# Nanobody design against a bacterial Fic family protein

A loop phenylalanine is the lone aromatic residue in a mostly helical site on the target, a bacterial Fic family protein (possibly just one domain of it).

Target sequence: MTFPVSEQVTEQVKKLVKVLDKEMDRQEIQNKLGLSHRENFRSNYLKPALNVGFVEMTIPDKPNSSLQKYRLTILGKQLKGKL

Starting nanobody (VHH): QVQLQQSGGGLVQAGGSLRLSCAASGRTSSVKNVGWFRQAPGKEREFVGGIIFDFDFTTYADSVRGRFTISRDDAKATVYLQMNSLKPEDTAVYYCATAKYFLSILKGGPDVIWGQGTQVTVSS

Predicted complex (target, then binder):
Amino acid sequence: MTFPVSEQVTEQVKKLVKVLDKEMDRQEIQNKLGLSHRENFRSNYLKPALNVGFVEMTIPDKPNSSLQKYRLTILGKQLKGKL
Amino acid sequence: QVQLQQSGGGLVQAGGSLRLSCAASGRTSSVKNVGWFRQAPGKEREFVGGIIFDFDFTTYADSVRGRFTISRDDAKATVYLQMNSLKPEDTAVYYCATAKYFLSILKGGPDVIWGQGTQVTVSS
């Protein structure tokens, strides 16, 4: 029995962590990544980064807020420093 | 499931070293991260360090940074906690844990799978 190749720190998650600086809303992040499709960004970039713990919402109790922004966690800053 | 079997604890003098093992069995392909925790008598369980298998990303609590090292052996489906320069305050029951996402381990979520614990005692 062996451990598999992991899928938590994908190339998409790394790209998100690299571009995220200070606090950015969804549109700013998508623009910096060159992504026009919202669902692709949400499914392949944002949600995985939130789930692994590299990114956090600034308004976590209102996930659909128009004022929502995202920032790196301490863990995310550590990953960014290694990229 | 996944089961985590721990080994390697014991009694050691201050300044000594121990290596703890956390061996996964069952659906080991689903194990993508391991966290280490410890709980001293009368204290809250505290995070010691963890590894995310992607990139072998490791992180450590400040109290153990530079003394403890996490590694893994994929062929044996085992994660190790190498503990060096041990102090009496490192005395605790040590637990390994895994979850679908590393954040769940840090938050103590309901999906966390725990090893059975192993006692580490550091005498002065």

All structures and binding outcomes here are predictions, untested by experiment. Numbering is sequential along each chain and follows no antibody scheme. Changes are always to the binder and are made on the working design, the best one so far.

## CDR1 and CDR2, with parts of CDR3

The starting nanobody has no reliable pose, so its contacts are unknown. The first design puts leucine in place of Ile52 and histidine in place of Asp54 in CDR2, and arginine in place of Leu103 in CDR3. It ranks lower and is not reliably placed either.

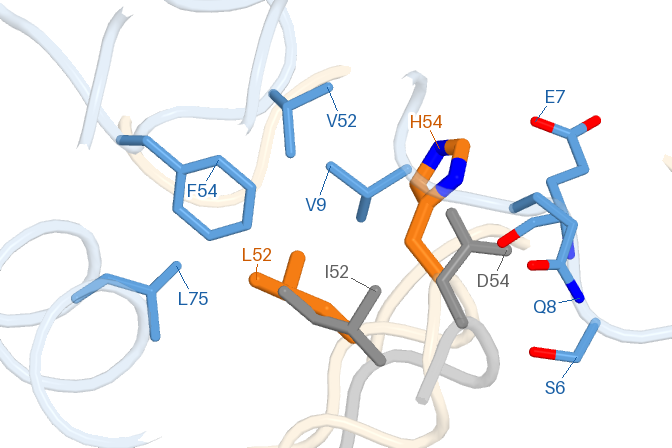
Binder changes to Leu52 and His54 near target Gln8, Val52 and Phe54, with old side chains gray, new ones orange and target residues blue. Each close-up shows one of several predicted models, with close polar atoms joined by dashes; a bond that most other predictions lack is treated as absent in the text.

With leucine in place of Lys32 in CDR1 and asparagine in place of Thr59 in CDR2, predicted affinity is lower. No dependable contacts explain why.

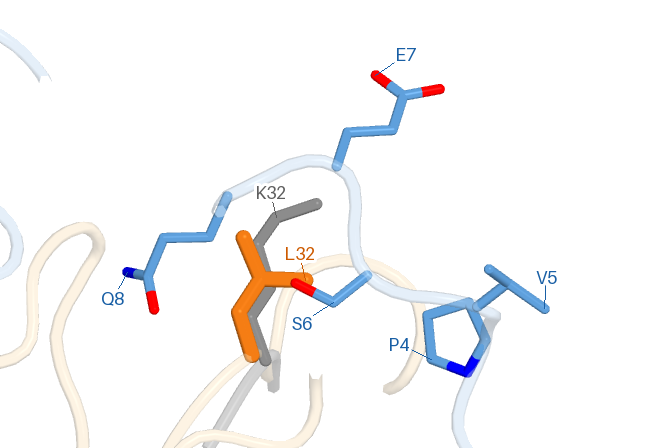
The change to Leu32, beside target Pro4 through Gln8.

Isoleucine in place of both Lys32 and CDR2's Phe53 makes a poorer predicted binder, again without a settled pose.

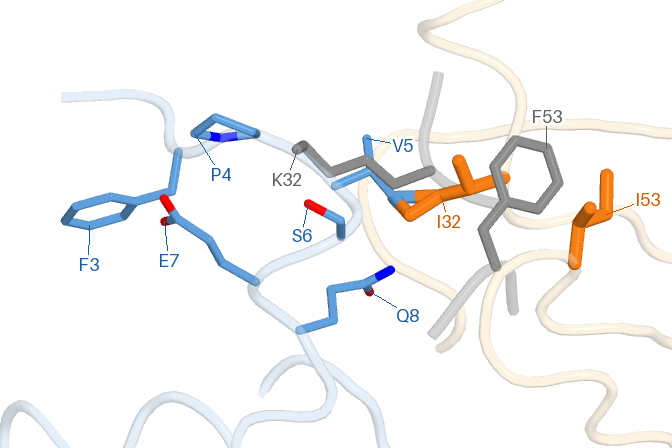
The changes to Ile32 and Ile53, beside target Phe3 through Gln8.

Threonine in place of Lys32, with tyrosine in place of Phe53, leaves the ranking about level. The pose stays uncertain, and neither change is kept.

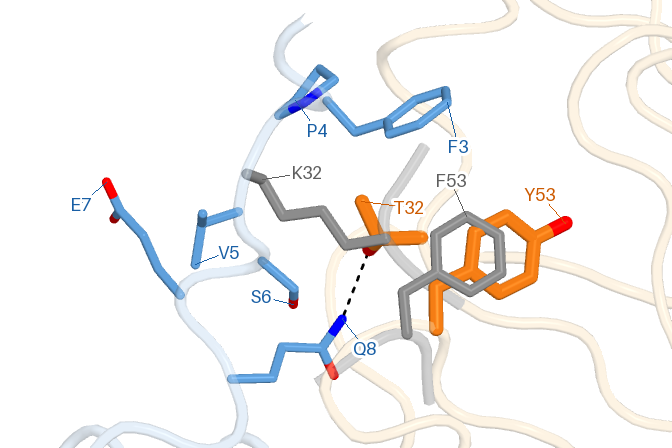
The changes to Thr32 and Tyr53, beside target Phe3 through Gln8.

Another design has serine in place of Phe55 in CDR2 and tyrosine in place of Phe102 in CDR3. It ranks lower. Both changes reduce hydrophobicity, a possible cause that the unsettled pose cannot confirm.

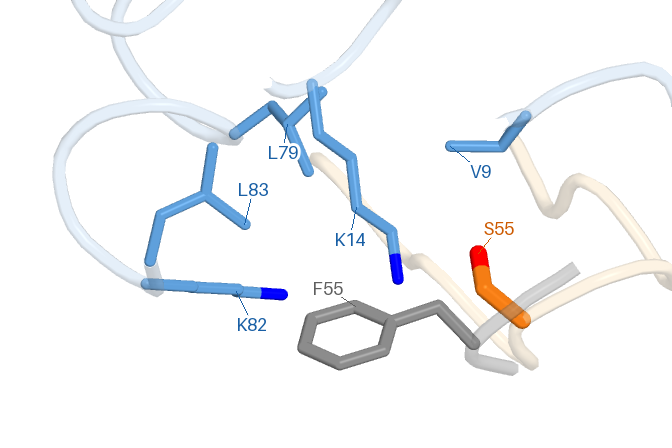
The change to Ser55, with target Lys14, Leu79 and Lys82.

With serine in place of Thr59 and methionine in place of Phe102, predicted affinity is essentially unchanged. Placement is still doubtful, and the start remains the working design.

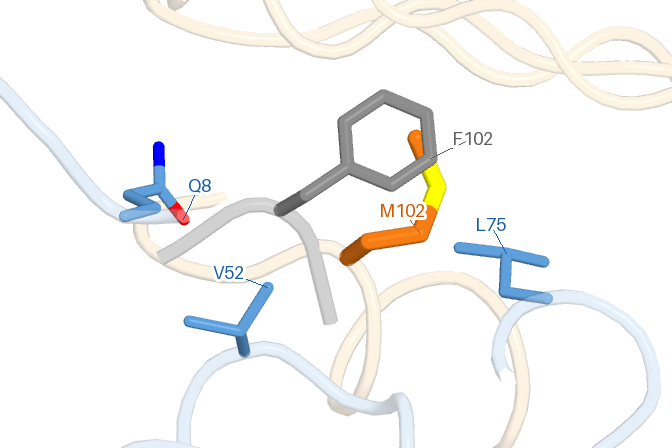
The change to Met102, with target Gln8, Val52 and Leu75.

Next come glycine in place of Lys32 and glutamine in place of Gly108 in CDR3. This is a better predicted binder and becomes the working design. It has a defined pose, in which Gly32 grazes target Ser6 and Gln8, while the binder's Gln108 makes no lasting contact. Removing the long lysine may let CDR1 settle beside the target's N-terminal stretch, though neither change is tested alone.

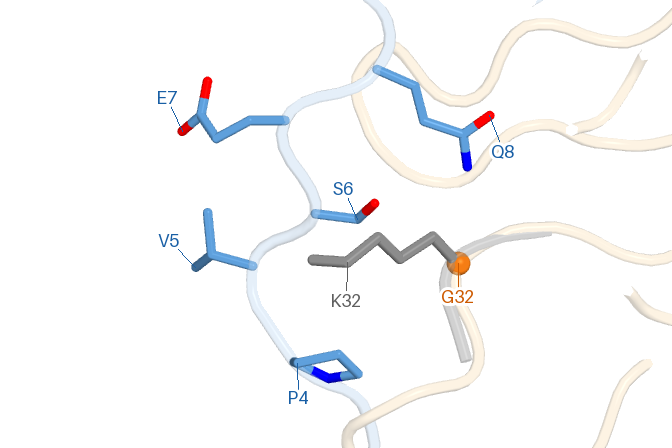
The change to Gly32, beside target Pro4 through Gln8.

## The rim: the target's N-terminus, Asn51 and Lys82

One design has isoleucine in place of Ser30, a CDR1 residue that brushes target Pro4, and aspartate in place of Thr58, a CDR2 residue with a backbone hydrogen bond to target Lys82. Predicted affinity is higher, and both changes carry forward.

Asp58 forms a salt bridge with target Lys82, and Ile30 lightly meets target Thr2 and Phe3. The pose shifts: binder Ile52 moves from target Gln8 to Val52, binder Asp54 trades target Ser6 and a hydrogen bond to the Gln8 backbone for Val5, and binder Phe55 gains target Thr10. Either the charge pairing or the more hydrophobic seating of CDR2 could account for the gain.

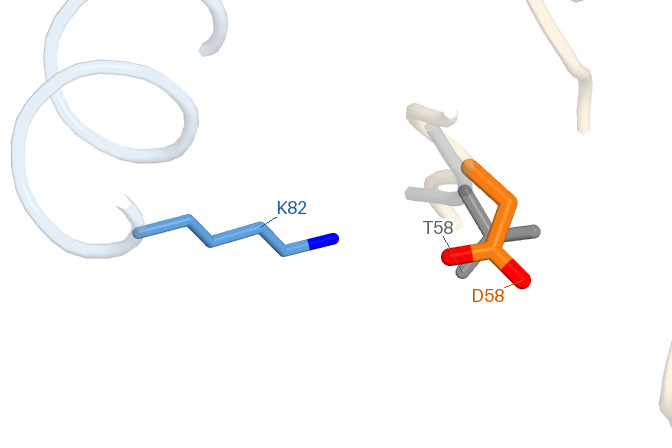
The change to Asp58, with target Lys82.

The following design puts serine in place of Ile30, which skims target Thr2 and Phe3; asparagine in place of Gly32, now clear of the target; and glycine in place of CDR3's Tyr101, which rests on target Asn51. It ranks higher and becomes the working design.

Neither Ser30 nor Asn32 holds a contact, and Gly101 only grazes target Asn51. Binder Phe55 gains target Leu79, while Asp58 loses its salt bridge, which therefore seems dispensable. Shedding bulk may let Phe55 seat more fully, but no single change can take the credit.

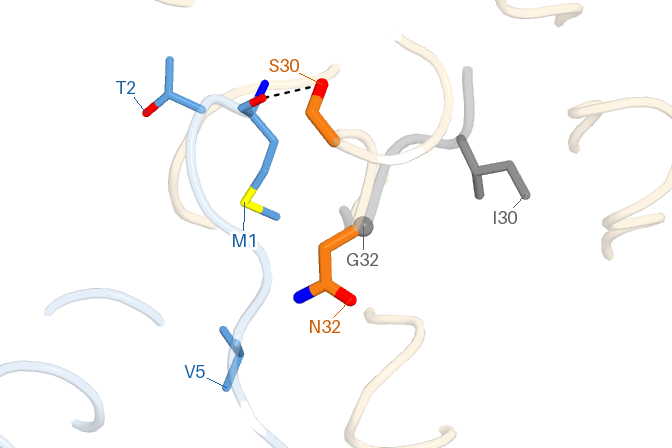
The changes to Ser30 and Asn32, with target Met1, Thr2 and Val5 and the earlier binder laid onto this design's pose.

## CDR2 and CDR3 around target Leu75

Three changes come together: arginine in place of Ser30, which has no stable contact; isoleucine in place of Asp54, which lies against target Val5; and leucine in place of Phe102, which covers target Val52 and Leu75. The result is a far poorer predicted binder.

Arg30 stays free, Ile54 still meets target Val5, and Leu102 reaches only target Leu75. Binder Leu103 loses its backbone-to-backbone hydrogen bond with target Asn51, and binder Phe55 and Thr59 leave target Leu79 and Leu75, respectively. Asp58 gains a salt bridge and a backbone hydrogen bond to target Lys82, and binder Leu106 settles on target Leu75, but these apparently cannot make up for the losses.

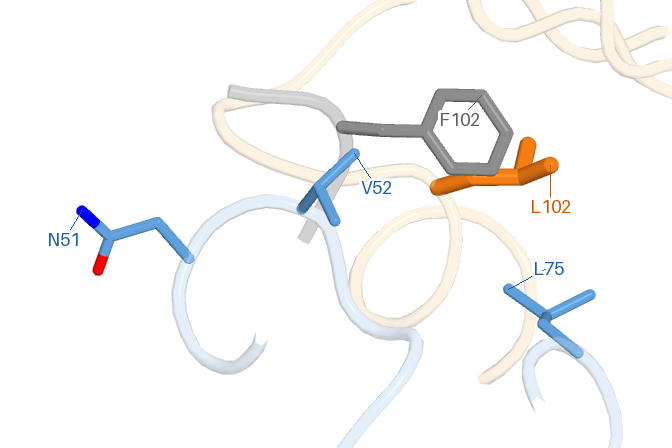
The change to Leu102, with target Asn51, Val52 and Leu75.

Another design combines methionine in place of the unengaged Ser30, tyrosine in place of Asp56, whose backbone hydrogen-bonds to target Lys82, and histidine in place of Leu106, which brushes target Leu75. It ranks far lower and has no trustworthy pose. Extra bulk in CDR2 or a polar ring beside the target's leucine might be responsible.

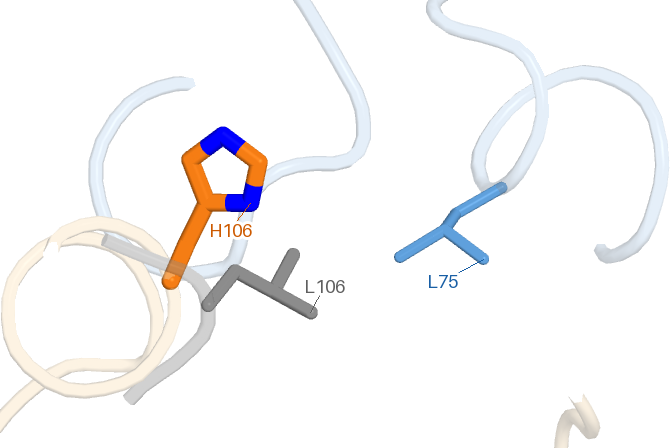
The change to His106 beside target Leu75, with the variant laid onto the working design's pose.

Histidine in place of Asp58, which holds no steady contact, is paired with leucine in place of Phe102, the ring against target Val52 and Leu75. Predicted affinity is much lower.

In a shifted pose, His58 makes a backbone hydrogen bond to target Lys82, and binder Leu103 meets target Thr73. Once more Leu102 misses target Val52, Phe55 leaves target Leu79, and the backbone bond to target Asn51 disappears. The same losses with different companion changes suggest that leucine cannot span the surface the ring covers, though it is never tried alone.

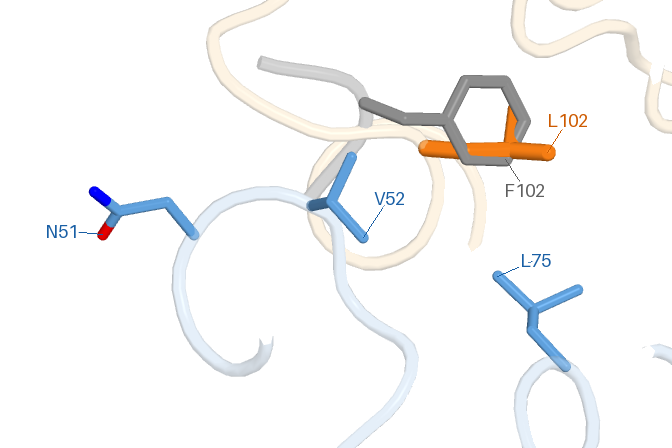
The change to Leu102, alongside target Asn51, Val52 and Leu75.

## CDR2 around target Phe54

Binder Phe55 nestles among target Thr10, Val13, Lys14, Val52, Phe54 and Leu79. A design with threonine in place of Phe55 and asparagine in place of Lys100, a CDR3 residue without a regular partner, ranks far lower. Its pose is unresolved, plausibly because threonine is too small and polar to fill this largely hydrophobic pocket.

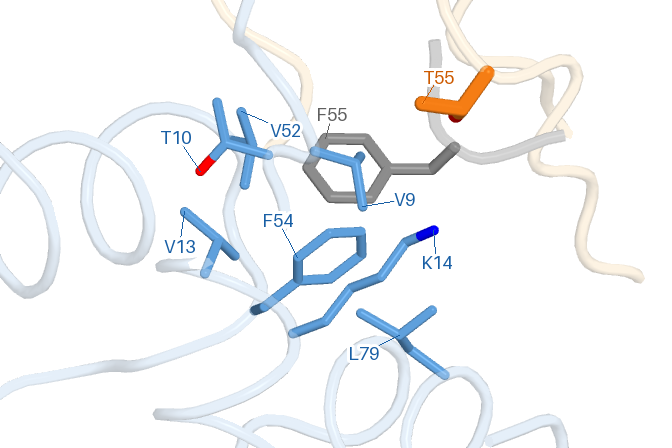
The change to Thr55, with target Thr10, Val13, Lys14, Val52, Phe54 and Leu79.

Threonine in place of Asp54, which rests on target Val5, accompanies aspartate in place of Phe55, the pocket's occupant. This is a much poorer predicted binder, with no reliable placement. Losing the ring probably matters, since serine and threonine there also appear in lower-ranking designs, and burying a charge would add to the cost.

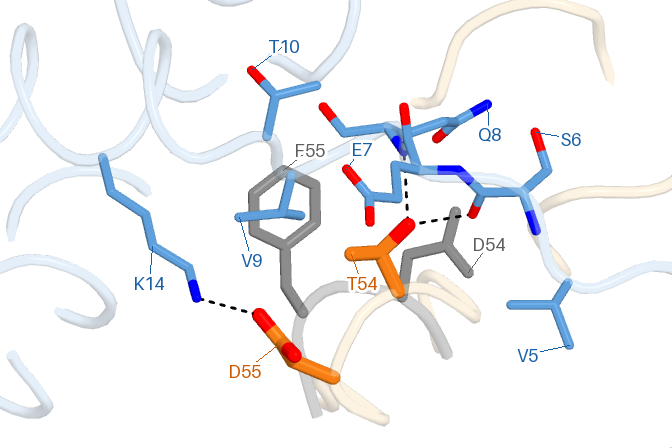
The changes to Thr54 and Asp55, with target Val5 through Thr10 and Lys14.

Glycine goes in place of Asp54, next to target Val5, and tyrosine in place of Phe57, which lies against target Phe54, Leu75, Gln78 and Leu79. Predicted affinity is far lower, and the pose becomes uncertain. The added hydroxyl may suit that mostly nonpolar surface poorly, or glycine may loosen the loop.

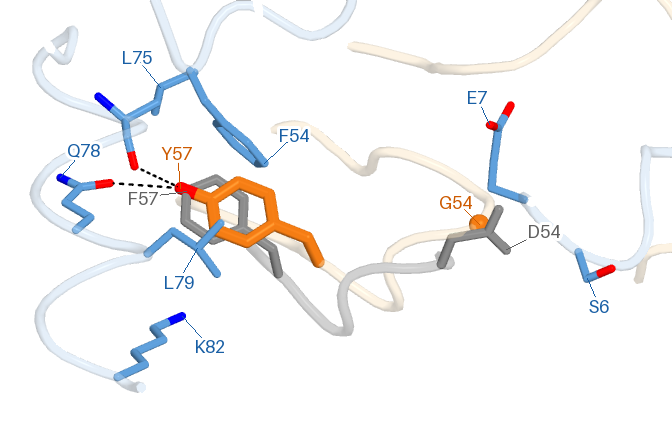
The changes to Gly54 and Tyr57, with target Ser6, Phe54, Leu75, Gln78 and Leu79.

A further design has isoleucine in place of Val31, a CDR1 residue with no persistent contact, and valine in place of Ile52, which presses on target Val52 and Phe54. It ranks much lower. Ile31 picks up target Phe3, but the binder's new valine loses steady contact with the target. Being one carbon shorter may leave a gap beside the pocket, although Ile31 could also contribute.

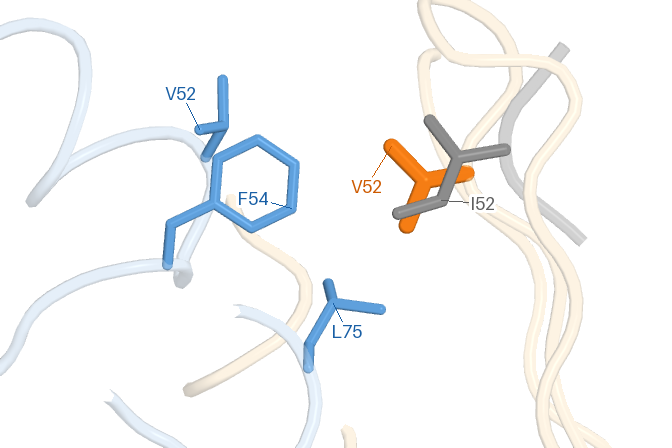
Valine in place of binder Ile52, with target Val52, Phe54 and Leu75.

## The whole interface

The best design has asparagine in place of Lys32, aspartate in place of Thr58, glycine in place of Tyr101 and glutamine in place of Gly108. It ranks far higher than the start, and its interface is confidently predicted.

Final sequence: QVQLQQSGGGLVQAGGSLRLSCAASGRTSSVNNVGWFRQAPGKEREFVGGIIFDFDFDTYADSVRGRFTISRDDAKATVYLQMNSLKPEDTAVYYCATAKGFLSILKQGPDVIWGQGTQVTVSS

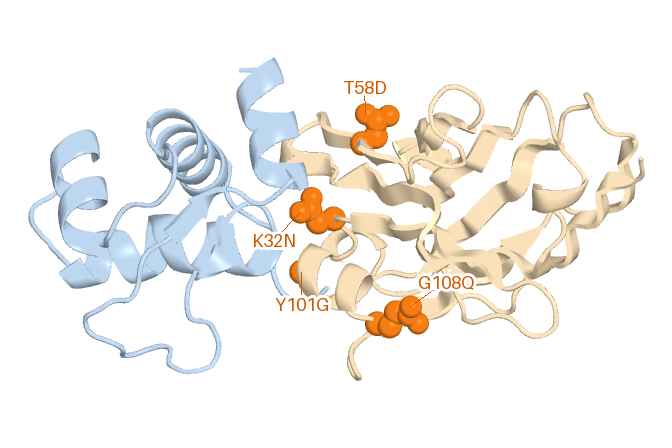
The final complex, with the target pale blue, the binder pale orange and side chains that differ from the start as orange spheres.

None of the changed residues is a main contact, so they probably help by letting the original residues seat properly.

The predictions favor a hydrophobic center on the binder: Phe55 in the pocket, Phe57 against target Phe54, Leu75 and Leu79, Ile52 reaching target Val52 and Phe54, and Phe102 spanning target Val52 and Leu75. Around it, binder Asp54 rests on target Val5, Thr59 hydrogen-bonds to target Gln78, and the backbones of Asp56 and Leu103 bond to target Lys82 and Asn51, respectively.

Although every change is tested alongside others, the predictions lean toward small or polar residues at binder positions 30, 32 and 101. They disfavor shrinking the central hydrophobic side chains, making them more polar, or trading their fit for a salt bridge at the rim.